The target is a bacterial acylphosphatase.

Target sequence: MGEQSFVVRVWGLVQGVGFRYFTRERALQLGLRGHAYNLEDGSVEILICGPEQSVQMMLGWLERGPRTAEVTRMEYEVAPPPKGSGFHTN

Starting binder sequence: RKYSPRELARALRLFREFAREFYRERRERGASPEEIRRELRSGFEDFIRNGGDPKFLEEILEEQ

All structures and outcomes described here are computed predictions, and none has been verified by measurement.

## Variant 1: R26K + R49K

Binder R26, in helix 1, and R49, in helix 2, have no lasting contact with the target. Note: R26K + R49K is expected to strengthen the complex. K26 grazes target Y21 and K49 still has no partner, so the contacts do not explain the gain. This variant becomes the running best.

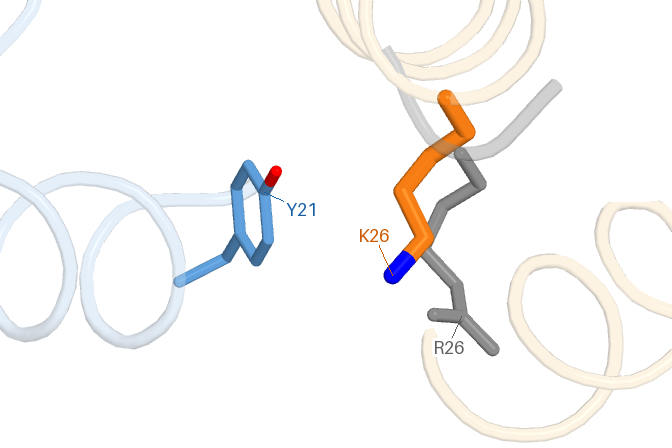
R26K beside target Y21, with the old side chain in gray, the new one in orange and the target residue in blue. The close-ups each come from a single predicted structure, whose polar contacts are dashed; the discussion ignores those that don't recur across predictions.

## Variant 2: K26E + S42F

Binder K26 grazes target Y21, while S42 in helix 2 has no regular partner. Relative to the running best, K26E + S42F is predicted to weaken the association greatly. No reliable pose emerges, so we cannot tell whether the reversed charge or the added bulk is responsible.

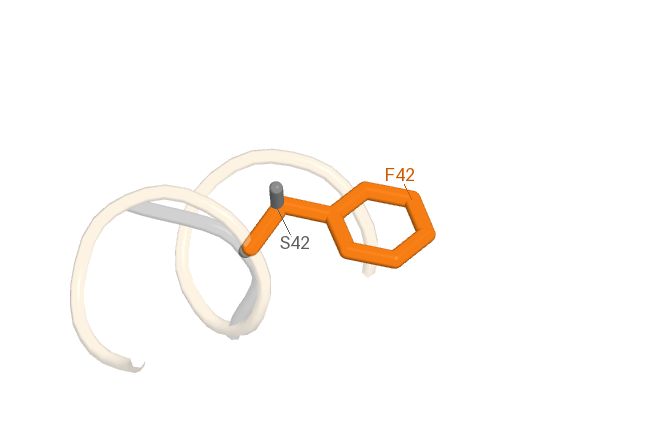
S42F, overlaid on the earlier design's pose, with no target residue near enough to draw.

## Variant 3: F22A + N50I

Let's talk about F22A + N50I. Binder F22 rests against target Y21, and N50 in helix 2 hydrogen-bonds to target Q15. The pair badly hurts predicted binding. A22 hardly reaches target Y21, I50 lies against target G16, and binder R10, L14 and E17 lose some packing. Isoleucine's side chain cannot hydrogen-bond, which may account for part of the loss.

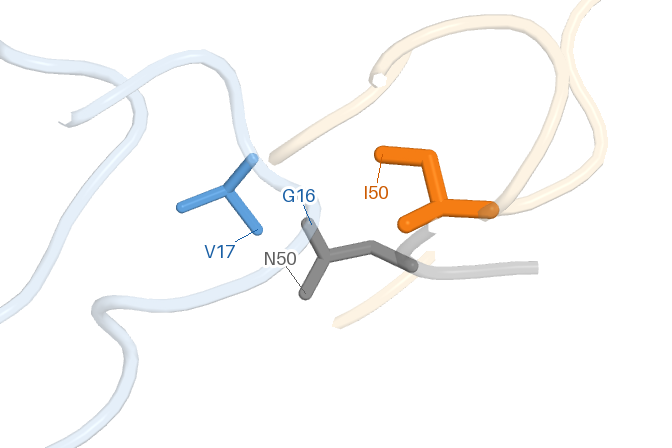
N50I near target G16 and V17, with the old binder overlaid on the new pose.

## Variant 4: E7L + D46E

Binder E7 leans on target L13, while D46 forms a salt bridge with target R20 and a hydrogen bond with target N38. Carrying E7L + D46E, the modelled complex appears far less stable than the running best. Its geometry is uncertain. The longer glutamate may fit the polar site poorly, but neither substitution is tested alone.

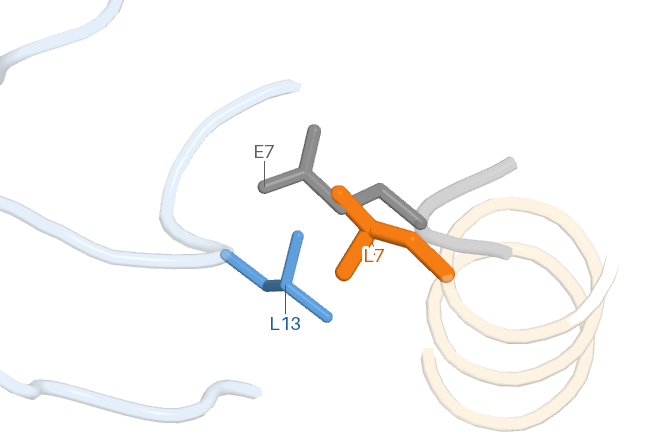
E7L near target L13, overlaid on the earlier design's pose.

## Variant 5: L14Y + R20E + K26E

Binder L14 sits among target L13, V17, T68 and E70. Binder R20 has no lasting contact, and K26 grazes target Y21. It seems that L14Y + R20E + K26E is highly unfavorable to predicted binding. The binder cannot be placed reliably, so no contact identifies the cause, although reversing two charges may contribute.

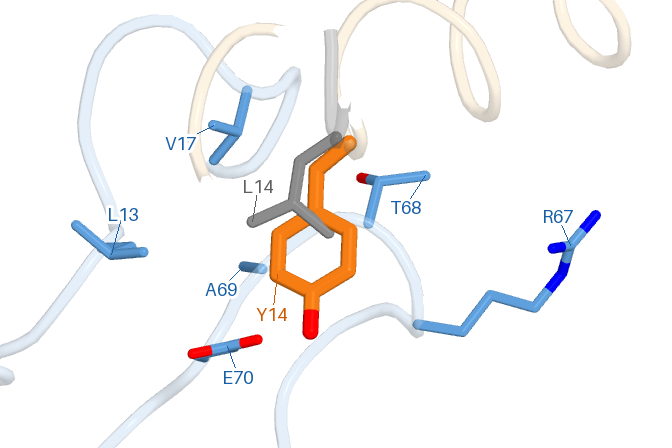
L14Y among target L13, V17, R67, T68, A69 and E70, overlaid on the earlier design's pose.

## Variant 6: R10N + F22W

Binder R10 lies against target L13 and forms a salt bridge with target E70, and binder F22 rests on target Y21. R10N + F22W yields a much looser binder in the prediction, with no dependable pose. Asparagine cannot keep the salt bridge and tryptophan may crowd target Y21, so either could be responsible.

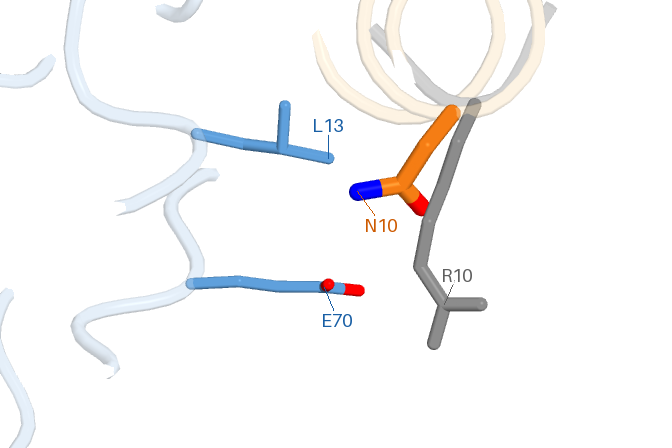
R10N near target L13 and E70, overlaid on the earlier design's pose.

## Variant 7: R1K + R10S

Binder R1, in the opening loop, touches target D41, while R10 pairs with target E70. Note: R1K + R10S is expected to weaken the complex severely. The pose is unresolved. Lysine keeps its charge but serine is neutral, so losing the salt bridge is a plausible cause.

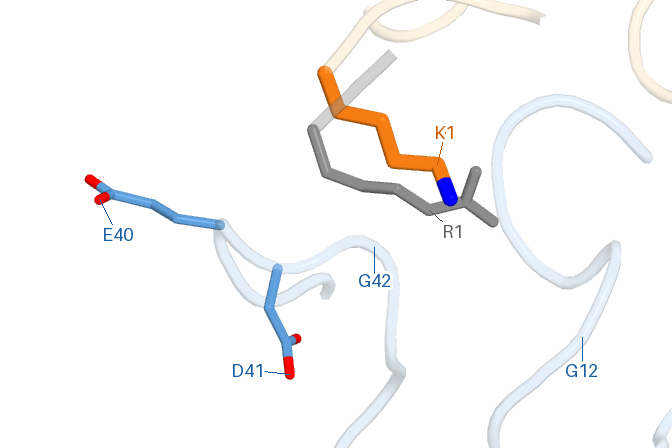
R1K near target G12, E40, D41 and G42, overlaid on the earlier design's pose.

## Variant 8: R1N + R10K

The same binder arginines change, R1 beside target D41 and R10 beside target L13 and E70. Relative to the running best, R1N + R10K sharply weakens the computed association. N1 only skims target E40, D41 and G42, while K10 keeps the L13 contact and the salt bridge but no longer packs against E70. Charge at position 10 is apparently not enough: arginine's shape there, or the arginine at position 1, may also matter.

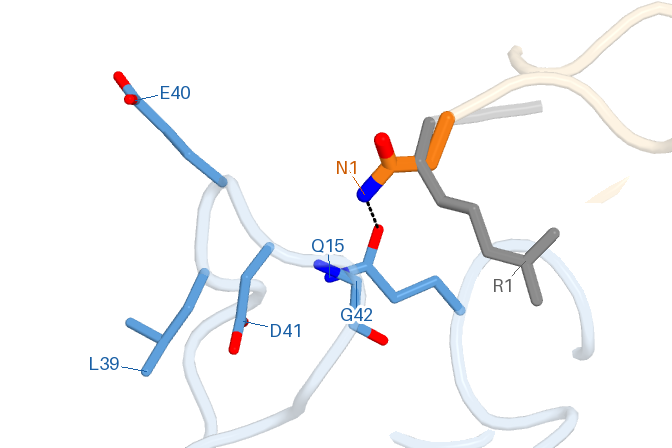
R1N near target Q15, L39, E40, D41 and G42, with the old binder overlaid on the new pose.

## Variant 9: R10P + F15L

Let's talk about R10P + F15L. Binder R10 pairs with target E70, and F15 brushes target G16 and V17. The change hurts predicted binding greatly and leaves no trustworthy pose. Proline removes the charge and probably distorts helix 1, while the role of F15L is unknown.

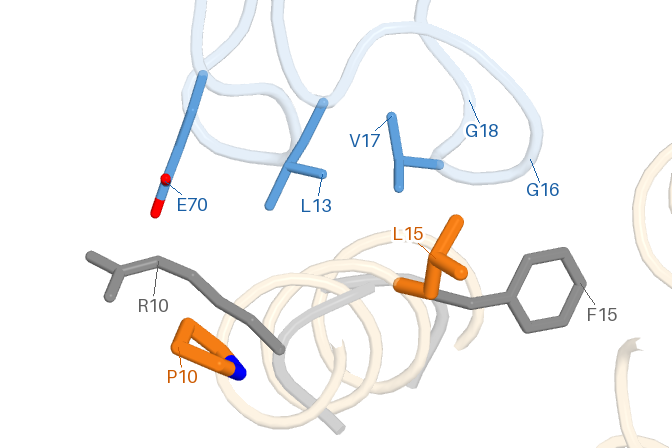
F15L and R10P near target L13, G16, V17, G18 and E70, overlaid on the earlier design's pose.

## Variant 10: L14Y + E25L

Binder L14 contacts target L13, V17, T68 and E70, and binder E25 lightly touches target Y21 and F22. Carrying L14Y + E25L, the modelled complex appears more stable than the running best.

Y14 keeps leucine's packing partners and adds a hydrogen bond to target E70. L25 remains marginal, and binder R29 gains a hydrogen bond to target Y21. Tyrosine plausibly suits a nonpolar patch with an acidic edge, though its share of the gain is not isolated. Variant 5 also contained L14Y, which suggests that the accompanying substitutions mattered there. Both L14Y and E25L are carried forward.

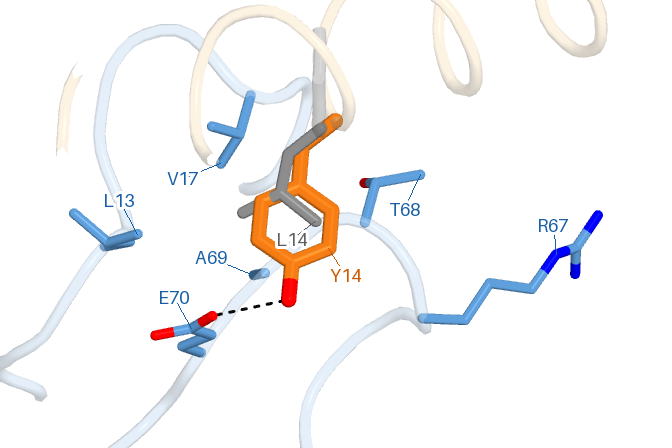
L14Y among target L13, V17, R67, T68, A69 and E70.

## Variant 11: P5S + F22W

Binder P5, early in helix 1, has no regular target partner, and binder F22 rests on target Y21. It seems that P5S + F22W is strongly unfavorable to predicted binding. No clear pose results. As in variant 6, tryptophan may be too large here, though it again comes with another substitution.

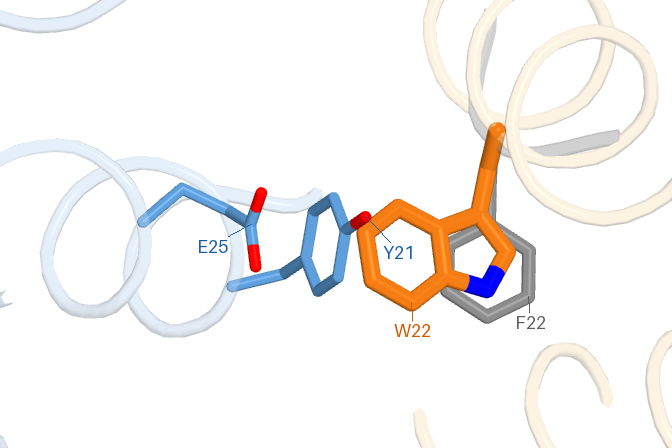
F22W near target Y21 and E25, overlaid on the earlier design's pose.

## Variant 12: F22A + K26E + G43H

Binder F22 rests on target Y21, K26 grazes that same residue, and G43 in helix 2 just reaches target G16. Applied to this binder, F22A + K26E + G43H yields a tighter predicted binder.

A22 still contacts target Y21, and E26 both packs against that tyrosine and hydrogen-bonds to it, despite the nearby negative charge of target E25. H43 brushes target G16, R20 and Y21. Binder A11 now meets target L13, while R29 loses its hydrogen bond to target Y21.

Removing the ring at position 22 may let glutamate engage the tyrosine. That would fit the poor outcomes of variants 2 and 3, where K26E and F22A appeared apart, but G43H may contribute too. All three enter the running best.

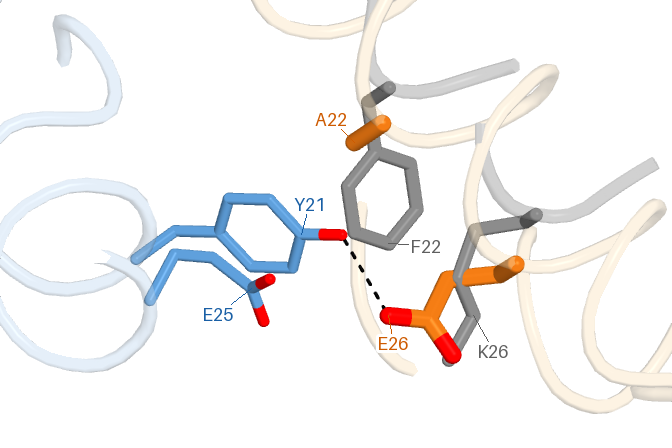
K26E and F22A beside target Y21 and E25.

## Variant 13: A11M + E39L

Binder A11 contacts target L13, and E39 in helix 2 skims target Y21. Note: A11M + E39L is expected to leave the complex about as stable as before. M11 reaches target L13 and V17, and L39 settles against target Y21. However, binder Y3 loses its hydrogen bond to the target Q15 backbone, and R10 and Y14 lose some packing. Gains and losses may cancel, and the running best stays.

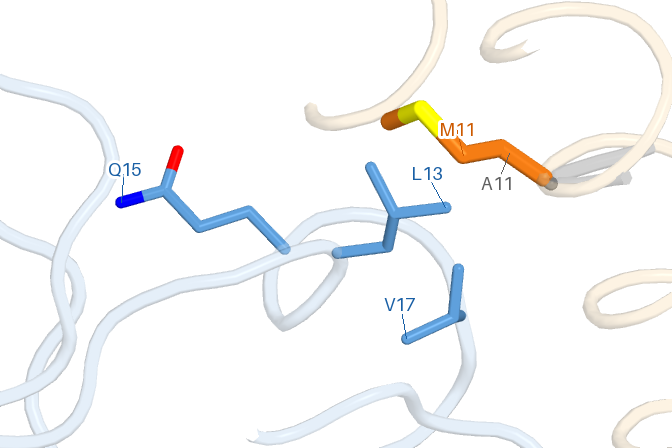
A11M near target L13, Q15 and V17.

## Variant 14: Y3L + E7I + A11Y

Binder Y3, E7 and A11 all touch target L13, and Y3 also hydrogen-bonds to the target Q15 backbone. Relative to the running best, Y3L + E7I + A11Y greatly weakens the predicted association. Y11 covers target L13 and V17, but L3 disengages and I7 hardly touches. Binder R10 loses its packing with target E70, and N50 its bond to target Q15. The added bulk probably cannot make up for the lost hydrogen bonds.

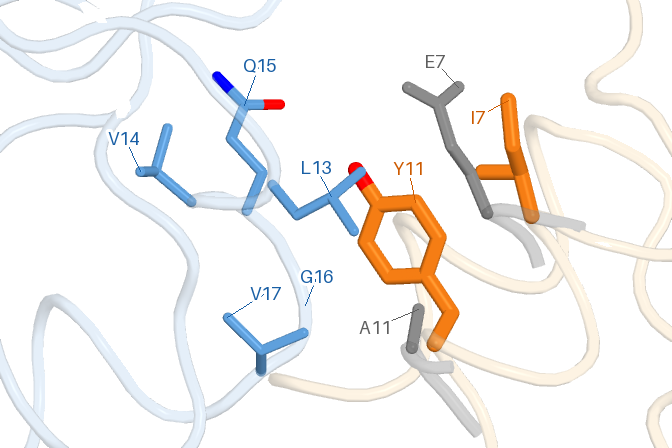
A11Y and E7I near target L13, V14, Q15, G16 and V17.

## Variant 15: R10M + R29I

Binder R10 and R29 form salt bridges with target E70 and E25, respectively. Carrying R10M + R29I, the modelled complex appears less stable than the running best. M10 only brushes target L13 and E70, I29 has no lasting contact, and binder A11 leaves target L13. A new salt bridge between binder E21 and target R67 apparently does not compensate for those removed.

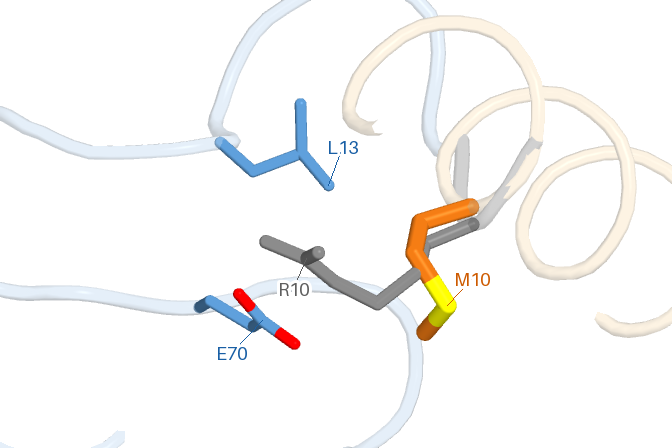
R10M near target L13 and E70.

## Variant 16: E39F + D46L

Binder E39 skims target Y21, and D46 bonds with target R20 and N38. It seems that E39F + D46L is unfavorable to predicted binding. F39 lies against target Y21, and L46 against target Q15 and G16. Binder Y3 loses its hydrogen bond, and E7 and A11 lose target L13. Nonpolar packing is probably a poor exchange for aspartate's polar bonds.

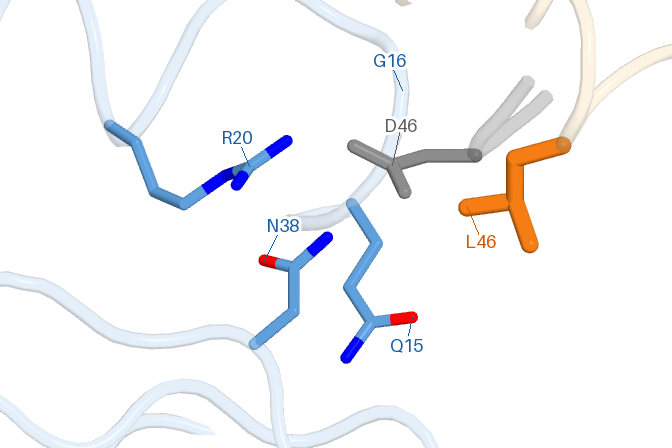
D46L near target Q15, G16, R20 and N38.

## Variant 17: A11F + F18H

Binder A11 touches target L13, while F18 nestles among target V17, G18, Y21, F22 and T68. A11F + F18H is predicted to yield a far looser binder, and its placement is uncertain. The more polar histidine may suit this largely hydrophobic site poorly, and crowding at position 11 is also possible.

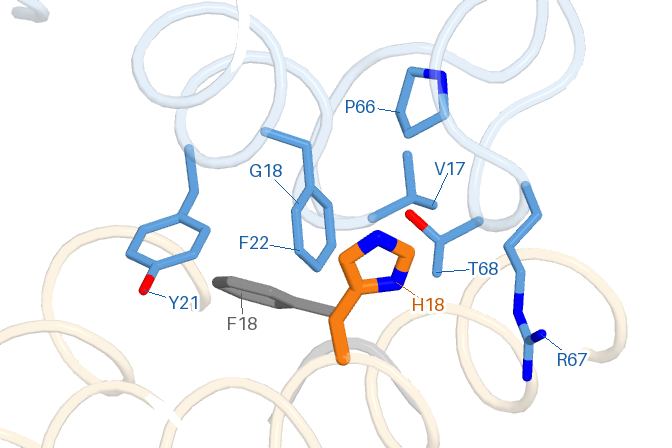
F18H among target V17, G18, Y21, F22, P66, R67 and T68, overlaid on the earlier design's pose.

## Variant 18: Y14F + F18Q + D46H

Let's talk about Y14F + F18Q + D46H. Binder Y14 hydrogen-bonds to target E70, F18 fills the hydrophobic site, and D46 bonds with target R20 and N38. Together the substitutions severely hurt predicted binding.

The binder shifts: F14 meets target R67, Q18 retains only target F22 and T68, and H46 lies along target L13, G16 and V17, with a hydrogen bond between its backbone and that of G16. The hydrogen bond from binder Y3 moves from target Q15 to the L13 backbone. Altering several anchors at once probably lets the binder slide.

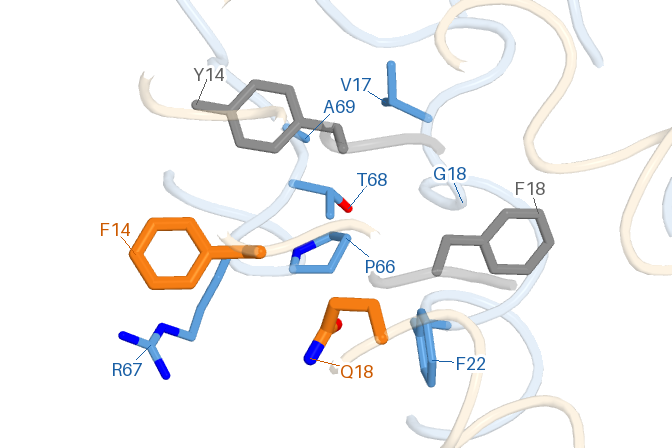
F18Q and Y14F near target V17, G18, F22, P66, R67, T68 and A69.

## Variant 19: E17W + N50Q

Binder E17 forms a salt bridge with target R67 and touches target T68, while N50 hydrogen-bonds to target Q15. Carrying E17W + N50Q, the modelled complex appears about as stable as the running best. W17 spreads over target F22, R67 and T68, Q50 keeps the hydrogen bond, and binder R10 loses its packing with target E70. Aromatic packing may offset the lost salt bridge. Neither substitution is kept.

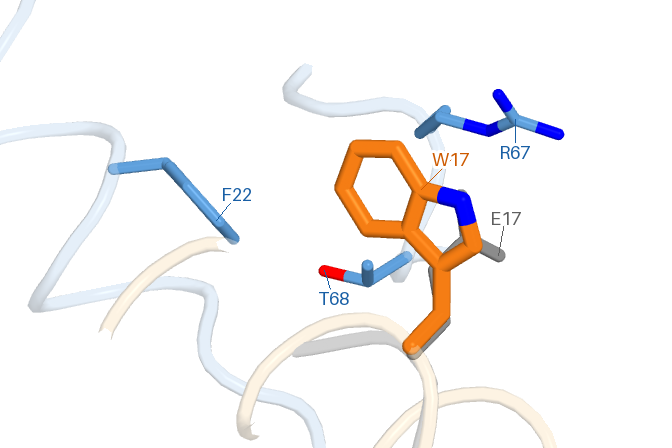
E17W near target F22, R67 and T68.

## What the target wants

The best design overall is variant 12, which is predicted to bind far better than the starting binder and has a confidently modelled interface. It differs from the start by L14Y + F22A + E25L + R26E + G43H + R49K.

Final sequence: RKYSPRELARALRYFREFAREAYRLERERGASPEEIRRELRSHFEDFIKNGGDPKFLEEILEEQ

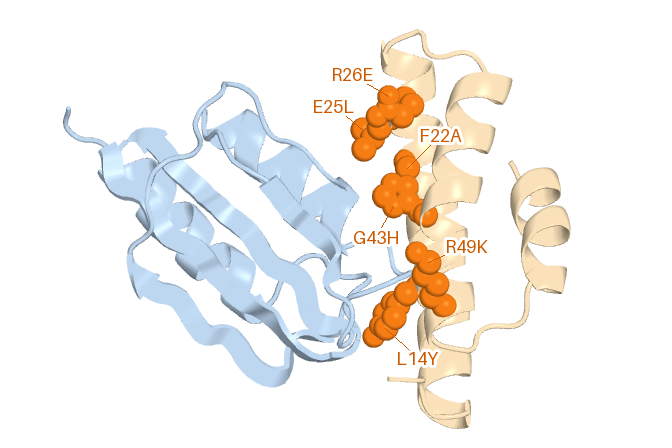
The whole final complex, with the target in pale blue, the binder in pale orange and the side chains that differ from the start as orange spheres.

The predictions favor an aromatic center on helix 1, with binder F18 in the site around target V17, Y21 and F22, and binder Y14 spanning target L13 to E70. Beside target Y21, they favor a small residue at binder position 22 together with a hydrogen-bonding glutamate at 26, a pairing seen only alongside H43.

Around this center, they favor matched polar groups: binder R10 and R29 opposite target E70 and E25, binder D46 opposite target R20 and N38, and binder Y3 and an amide at position 50 bonding to target Q15. Position 17 appears to accept either glutamate or tryptophan.

They disfavor variants that replace R10 or D46, make position 18 polar, or put tryptophan at 22 or an aromatic ring at 11, though each of these was tried only in combination. Extra hydrophobic packing brings no predicted gain where it comes at the cost of the polar bonds to target Q15, R20 and N38.